# Antibody Fv designs against a DUF503 domain-containing protein

The target is a DUF503 domain-containing protein from the Terrabacteria group.

Target sequence: MVETTVRAIVGLLSVDLFISDALTLKDRRRVVKSLLDRLANRHNVAVADLGPDRANQATLAVTTVANEESHVHRVLDAALRLIKSEPRAVCESSSIEII

Starting Fv, with heavy (HC) and light (LC) chains each numbered sequentially: VH: QVQLKESGPGLVAPSQSLSITCTVSGFSLSTNSVNWVRQPPEKGLEWLGMIFSYGVTFYNSALKSRLSITKDNSKSQVFLKMNSLQTDDTARYYCAMLDFLDDEDYWGQGTLVTVSA VL: NIMMTQSPSSLAVSAGEKVTMSCKSSQSLFLITEKKYLLAWYQQKPGQSPKLLIYWASTRFSGVPDRFTGSGSGTDFTLTINSVQTEDLAVYYCHQYFNKSTFGGGTKLEIK

Modelled complex:
Amino acid sequence: MVETTVRAIVGLLSVDLFISDALTLKDRRRVVKSLLDRLANRHNVAVADLGPDRANQATLAVTTVANEESHVHRVLDAALRLIKSEPRAVCESSSIEII
Amino acid sequence: QVQLKESGPGLVAPSQSLSITCTVSGFSLSTNSVNWVRQPPEKGLEWLGMIFSYGVTFYNSALKSRLSITKDNSKSQVFLKMNSLQTDDTARYYCAMLDFLDDEDYWGQGTLVTVSA
Amino acid sequence: NIMMTQSPSSLAVSAGEKVTMSCKSSQSLFLITEKKYLLAWYQQKPGQSPKLLIYWASTRFSGVPDRFTGSGSGTDFTLTINSVQTEDLAVYYCHQYFNKSTFGGGTKLEIK
Repeated sequence: MVETTVRAIVGLLSVDLFISDALTLKDRRRVVKSLLDRLANRHNVAVADLGPDRANQATLAVTTVANEESHVHRVLDAALRLIKSEPRAVCESSSIEII
Repeated sequence: QVQLKESGPGLVAPSQSLSITCTVSGFSLSTNSVNWVRQPPEKGLEWLGMIFSYGVTFYNSALKSRLSITKDNSKSQVFLKMNSLQTDDTARYYCAMLDFLDDEDYWGQGTLVTVSA
Repeated sequence: NIMMTQSPSSLAVSAGEKVTMSCKSSQSLFLITEKKYLLAWYQQKPGQSPKLLIYWASTRFSGVPDRFTGSGSGTDFTLTINSVQTEDLAVYYCHQYFNKSTFGGGTKLEIK
């Protein structure tokens, strides 16, 4: 009997944001929470706000898992597009890593 | 408005290399992928490969040794290079943005490349 | 590469008739984590670039008429046109995007 093993492929997107009109941490939280909620609702991803606790900065983490590598890339591309479509924030840097 | 436009050499001699440029507008190569597909005259579609927003490439296994896909995000250009052309490489070459997770389906009109002695 | 086999290679029907065409893959297209099949259907009218009809095996692309329906599972997929219109004259290709990408050989639809 031959057993087929499915492998999990994990990708991580990291994005540094400048939140151009945020004057307070409350302003920051509103933008970041909106982004993270939209990401999690639209895509099969887990999301996190990595800080810092400053009004106009945020580093976001987005992870996804799938049984095929090309799909991991498609999901993280789509997540990056969603983040870059946010008018209240500017993406200053991003990186993607397969784990 | 999203557009893709292929520009290629038209006629190429056998054993030479093909270079085709896909110029895009209405979207960013830093956030979207591009696919290359060809179609020989009166035949079906053949996927050649793709390049993701951050530069990772995938190629059709049968053609991988002859293909190279690169891009220049600042010029909004994606490049297809294919080596060692033969007459059966005669086809219409398309570039396309097929990011289905965002309901994206955009094709160029294609450029005809004829490989003839 | 995953092989994609379409049948029939061509068919002819009268306007208003129901049409089905088949696409078979050499391996499962099932993305376990999304519970979706990564299978698309394209329409190519004479002299035009391909246009997406269906993705995820059964999801209609924006603007595609209700008469186009995708179904199937595993390795066996079907495109159905419930009431063929004269403008549906085209070649139809299935397309797997599970591992890299492969198009099927096409099914040519003609109107009698």

All structures and binding outcomes here come from computed models of the complex, not from measurements.

## HC S53D/F58N

The CDR-H2 pair S53D/F58N is predicted to impair binding. HC Ser53's side chain hydrogen-bonds to target Asp77, whereas aspartate confronts it with a like charge. HC Asn58 trades aromatic packing against target Glu69, Ser70 and His73 for a hydrogen bond to Ser70. Either change could be responsible.

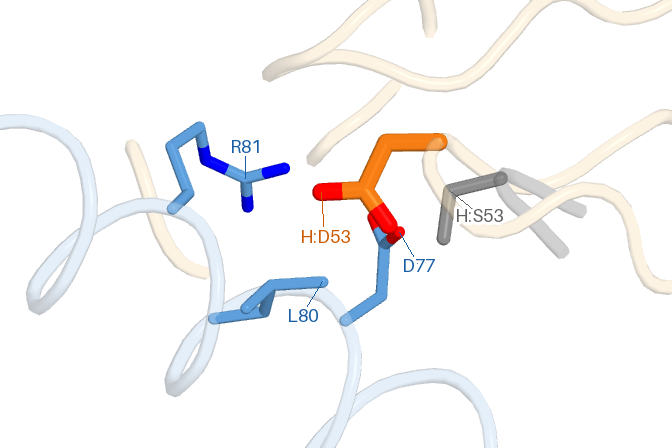
HC S53D, with the old side chain gray, the new one orange, and target Asp77, Leu80 and Arg81 blue. Dashes in these pictures mark polar contacts in a single prediction; the discussion ignores those that don't recur across predictions.

## LC N99S

N99S in CDR-L3 is predicted to improve binding and is carried forward. Serine keeps asparagine's hydrogen bond and packing with target Glu68, while the neighboring LC Lys100 backbone gains hydrogen bonds to target Ser70 and Arg74. The smaller residue may help the loop settle.

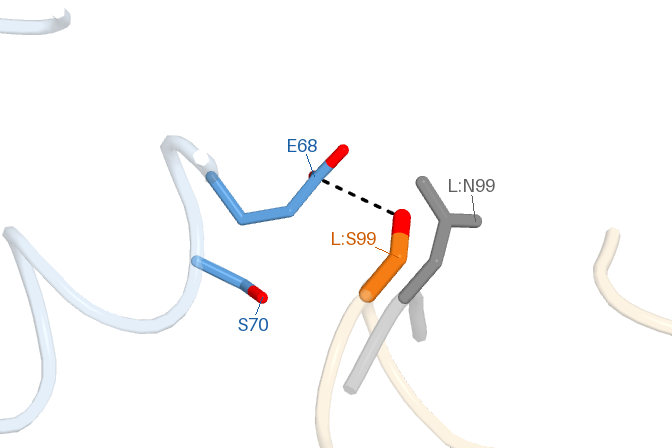
LC N99S beside target Glu68 and Ser70.

## HC F52L/S53D/Y54F and LC L38M

With HC F52L/S53D/Y54F and LC L38M, predicted binding is much weaker. No reliable complex emerges, so the new contacts are unknown. Previously, HC Phe52, Ser53 and Tyr54 all met target Asp77, and LC Leu38 touched target His71. Disturbing that CDR-H2 cluster is a plausible cause.

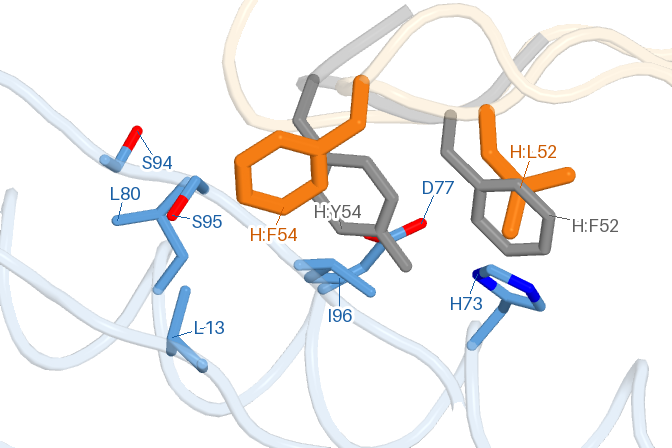
HC F52L/Y54F with target His73, Asp77 and Ile96.

## HC V56K/D102E

The calculation disfavors V56K/D102E. HC Lys56 lies against target His73 as valine did. In CDR-H3, HC Glu102 keeps the salt bridge to target Arg42 but loses that to Arg81, which pairs with HC Glu104 instead. HC Thr31 also loses its backbone hydrogen bond to Arg81, suggesting a poorer fit around this arginine.

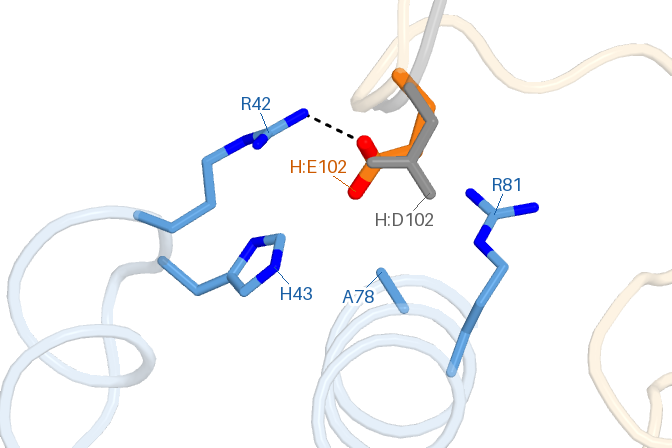
HC D102E near target Arg42, Ala78 and Arg81.

## HC F58L/D99N and LC L31P/S99G

Combining HC F58L/D99N with LC L31P/S99G is predicted to be harmless, but does not displace the best design so far. HC Leu58 reaches only target Ser70, HC Asn99 gives up a salt bridge to target Arg81, and LC Pro31 still touches target His71. New backbone hydrogen bonds from LC Gly99 to target Ser70 and Arg74 may offset the losses.

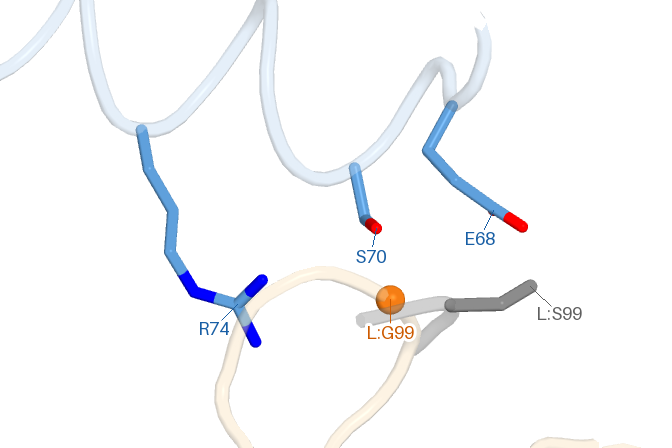
LC S99G with target Glu68, Ser70 and Arg74.

## LC Y97H/F98L

Predicted binding is weaker with Y97H/F98L in CDR-L3. LC His97 hydrogen-bonds to target Arg74, which tyrosine only grazed. LC Leu98 stays against target Glu68 but lacks phenylalanine's backbone hydrogen bond to target Ser70. That loss may contribute, though neither edit is tested alone.

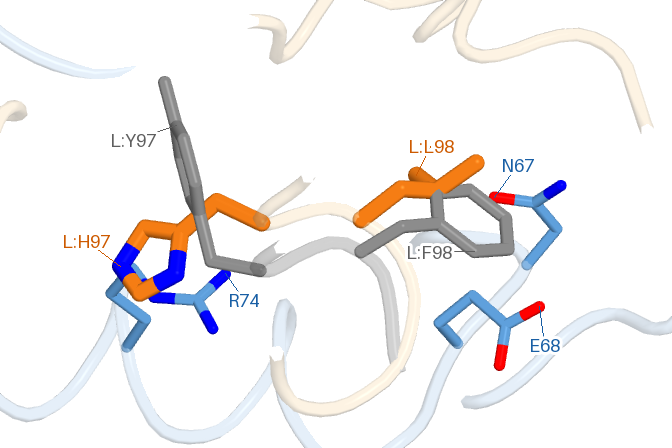
LC Y97H/F98L beside target Asn67, Glu68 and Arg74.

## LC E34D

E34D in CDR-L1 leaves predicted binding about the same and is not kept. The shorter acid replaces packing against target Asn44 with hydrogen bonds to Asn44 and His71. Meanwhile, LC Ile32 loses its hold on target Val6 and Asn67, perhaps cancelling the gain.

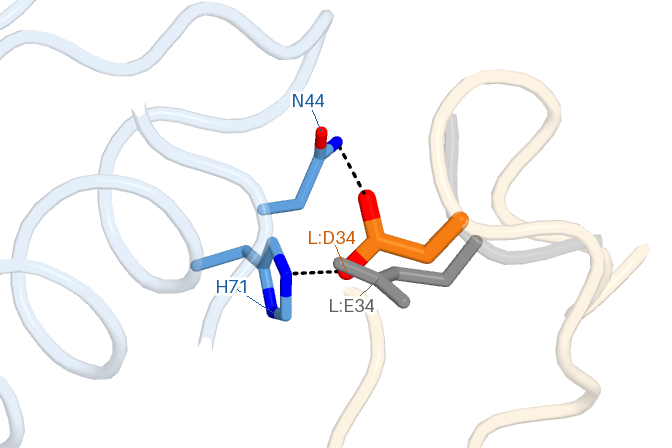
LC E34D near target Asn44 and His71.

## HC F52R/Y54F

F52R/Y54F is predicted to impair binding severely, and the model cannot place the antibody with confidence. HC Phe52 rested against target His73, Arg74 and Asp77, so arginine may be repelled by Arg74. HC Phe54 also lacks the hydroxyl that tyrosine could offer target His73. Both explanations remain tentative.

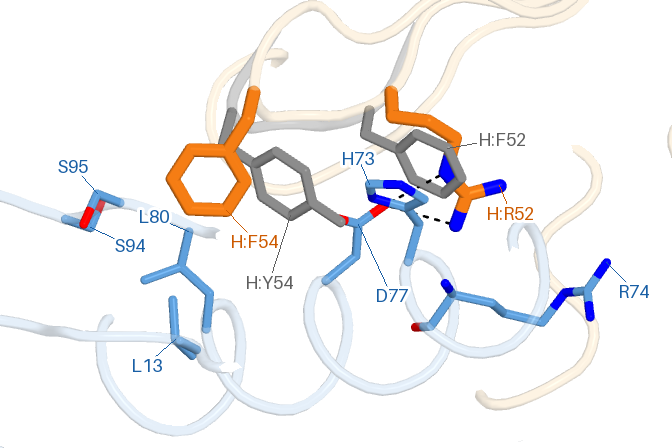
HC F52R/Y54F with target His73, Arg74 and Asp77.

## HC S33E

The single CDR-H1 edit S33E is strongly disfavored by the calculation. HC Ser33 only brushes target Asp77 and Arg81. Glutamate gains a salt bridge to target Arg74, but HC Ser30 loses its backbone hydrogen bond to target Lys84, and HC Asp99 its packing against Arg81. A larger, acidic side chain probably fits poorly so near Asp77.

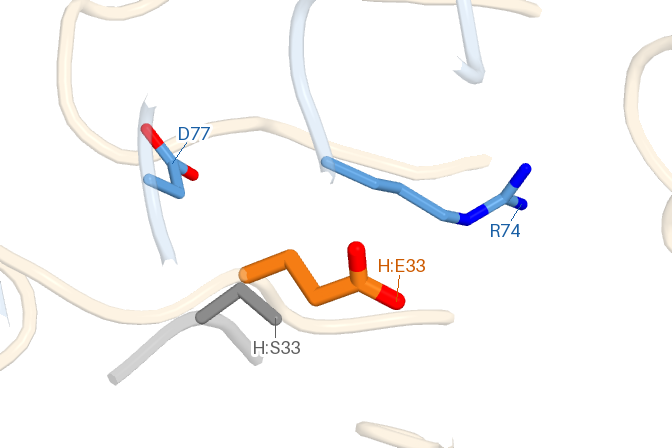
HC S33E beside target Arg74 and Asp77.

## HC T31M/S53N/Y54A and LC Y97E

Predicted binding is far weaker for the candidate carrying HC T31M/S53N/Y54A and LC Y97E. HC Met31 and Asn53 preserve their predecessors' contacts, and LC Glu97 adds a salt bridge to target Arg74. HC Ala54, however, loses tyrosine's hydrogen bonds to target His73 and scarcely reaches Asp77 or Ile96. This lost bulk is the likeliest cause.

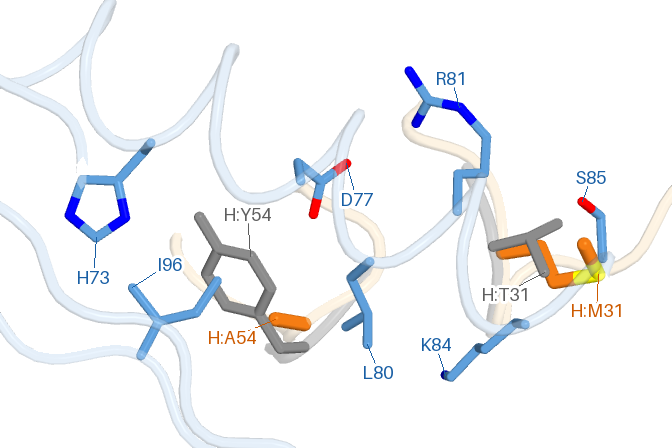
HC T31M/Y54A with target His73, Asp77, Arg81, Lys84 and Ile96.

## HC F58W/L101G and LC L31M/F98R

Together, HC F58W/L101G and LC L31M/F98R are predicted to be very harmful. There is no dependable structure to explain why. Every replaced residue supplied packing: HC Phe58 around target Ser70, HC Leu101 against target Arg74, Val75 and Ala78, LC Leu31 against target His71, and LC Phe98 against target Glu68.

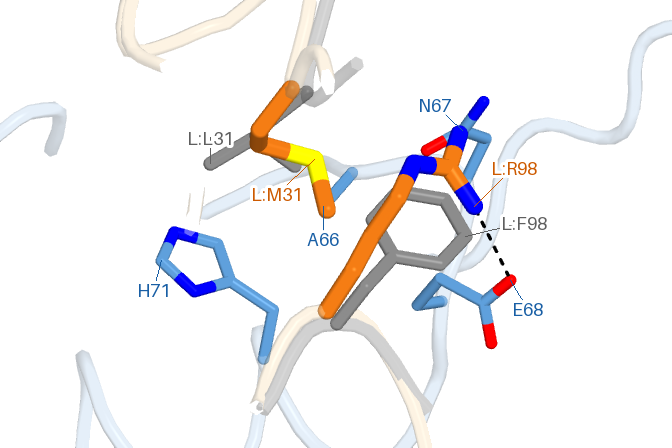
LC L31M/F98R with target Ala66, Asn67, Glu68 and His71.

## HC D102E/E104R

The calculation favors D102E/E104R in CDR-H3, and both edits join LC N99S in the best design so far. HC Glu102 keeps the salt bridges to target Arg42 and Arg81 and adds packing against Ala78. HC Arg104 brings a like charge near Arg81, where glutamate had no lasting contact, yet HC Asn32 gains a hydrogen bond to Arg81. Since D102E was disfavored alongside HC V56K, its value may depend on its neighbors.

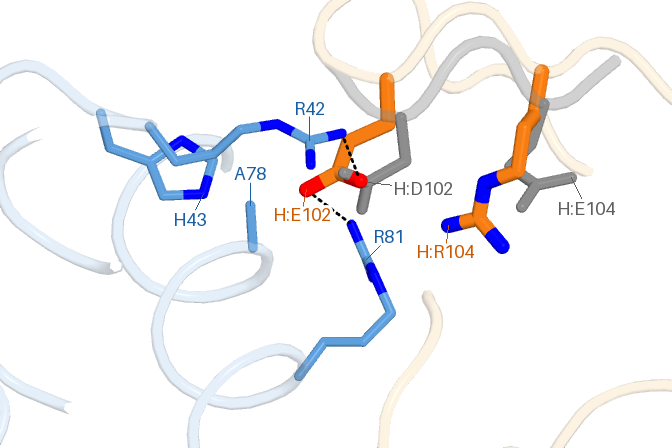
HC D102E/E104R near target Arg42, Ala78 and Arg81.

## HC N32S

N32S in CDR-H1 is predicted to be harmful. HC Asn32 hydrogen-bonds to target Arg81, while the shorter serine makes only glancing contact with Asp77 and Arg81. This isolated edit suggests that the amide's reach matters.

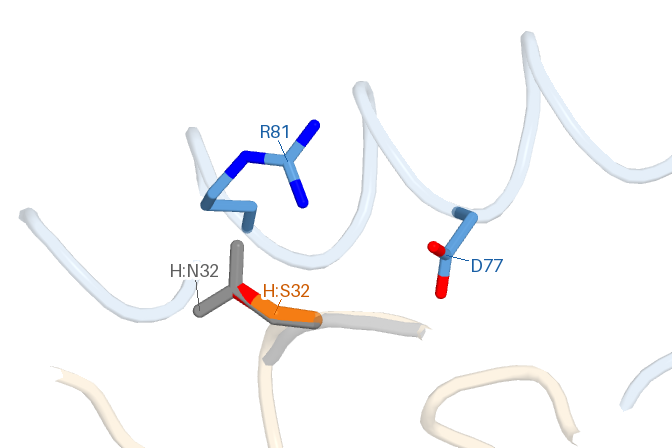
HC N32S beside target Asp77 and Arg81.

## HC F58T/R104D

F58T/R104D makes predicted binding much weaker. HC Thr58 loses all of phenylalanine's packing against target Glu69, Ser70 and His73. HC Asp104 removes the like charge near target Arg81 but forms no persistent contact. The missing ring is the more evident explanation, although the charge reversal may contribute.

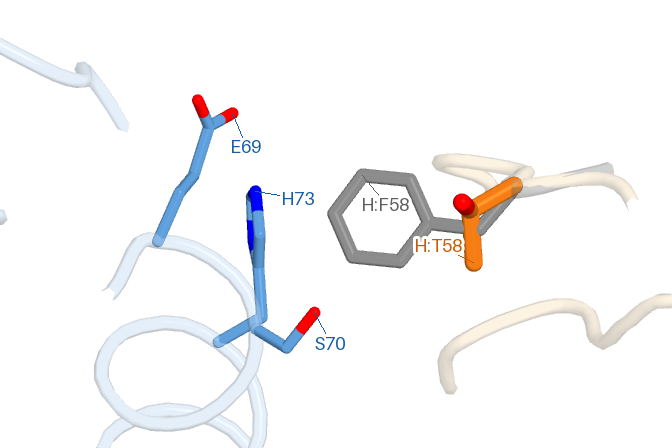
HC F58T with target Glu69, Ser70 and His73.

## HC S53T and LC L31S

Pairing HC S53T with LC L31S is predicted to impair binding. HC Thr53 keeps a side-chain hydrogen bond to target Asp77 but loses the backbone bond. LC Ser31 hardly reaches target His71, which leucine packed against, and LC Tyr97 loses a backbone hydrogen bond to target Arg74. These losses apparently outweigh new bonds from LC Thr33 to target Asn44 and Val65.

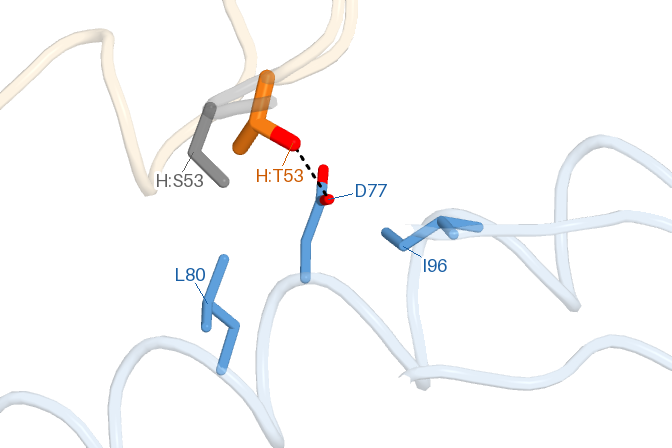
HC S53T near target Asp77, Leu80 and Ile96.

## HC S53A/Y54L/L98M and LC L31I

With HC S53A/Y54L/L98M and LC L31I, predicted binding is stronger, and all four edits are kept. HC Ala53 retains only the backbone hydrogen bond to target Asp77. HC Leu54 gives up tyrosine's bonds to target His73 and nestles against Leu80, Ser94, Ser95 and Ile96, where helix meets strand.

LC Ile31 touches target Ala66 as well as His71, while HC position 98 has no stable target contact before or after. Broader nonpolar packing plausibly explains the gain, but no single edit can be credited.

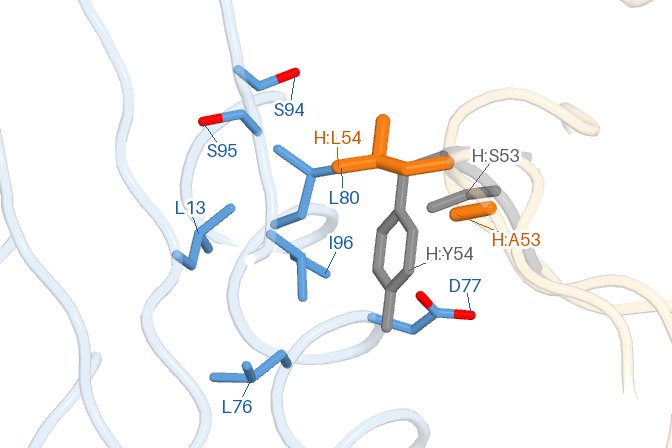
HC S53A/Y54L with target Asp77, Leu80, Ser94, Ser95 and Ile96.

## LC T33Y/E34I

The CDR-L1 pair T33Y/E34I is predicted to impair binding greatly. LC Tyr33 lies against target Val65 and Ala66 but loses threonine's hydrogen bonds to Asn44 and the Val65 backbone. LC Ile34 forfeits glutamate's hydrogen bond and packing with target His71. Nonpolar bulk seems a poor substitute for these polar contacts.

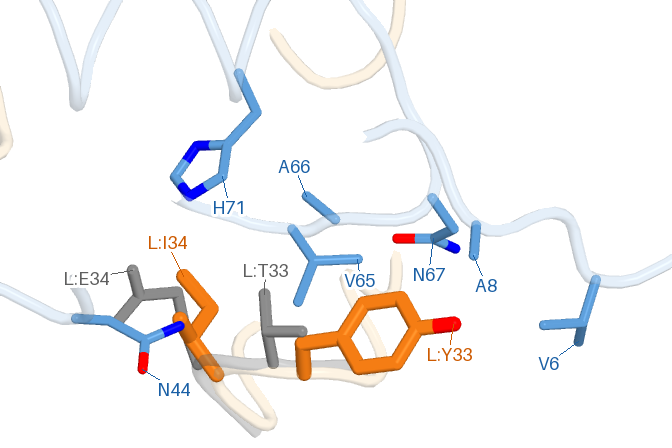
LC T33Y/E34I beside target Asn44, Val65, Ala66 and His71.

## The final design and what the target wants

The overall best candidate carries HC S53A/Y54L/L98M/D102E/E104R and LC L31I/N99S. Its interface is confidently modelled, and its predicted binding is much stronger than the starting design's.

Final sequences: VH: QVQLKESGPGLVAPSQSLSITCTVSGFSLSTNSVNWVRQPPEKGLEWLGMIFALGVTFYNSALKSRLSITKDNSKSQVFLKMNSLQTDDTARYYCAMMDFLEDRDYWGQGTLVTVSA VL: NIMMTQSPSSLAVSAGEKVTMSCKSSQSLFIITEKKYLLAWYQQKPGQSPKLLIYWASTRFSGVPDRFTGSGSGTDFTLTINSVQTEDLAVYYCHQYFSKSTFGGGTKLEIK

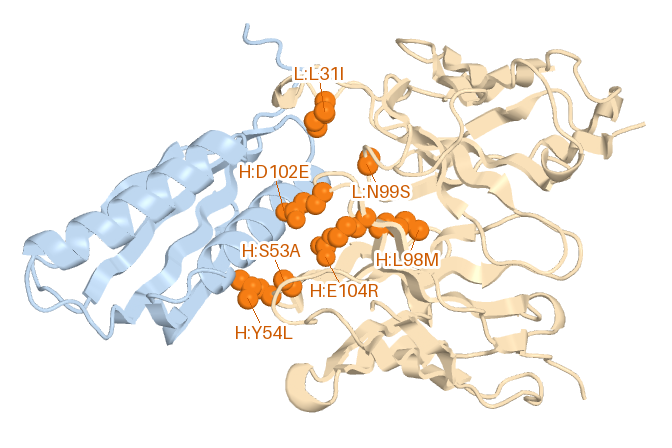
The final complex, with the target pale blue, the binder pale orange and side chains that differ from the start as orange spheres.

The predictions favor hydrophobic packing along the target helix from Glu69 to Lys84: phenylalanine at HC 52 and 58, leucine at HC 101, and leucine at HC 54 reaching toward target Leu80 and Ile96. They favor a small residue at HC 53 whose backbone bonds to target Asp77, and polar partners for target Arg81 in HC Asn32, Asp99 and Glu102.

On the light chain, they favor nonpolar Ile31 against target His71, hydrogen-bonding residues at LC 33 and 34, aromatics at LC 97 and 98, and a small residue such as serine at LC 99 beside target Glu68.

They disfavor candidates that put acids near target Asp77, shrink HC 54 to alanine, or make HC 58 small and polar. Most of these preferences are inferred from combined edits, and a new salt bridge alone does not ensure stronger predicted binding.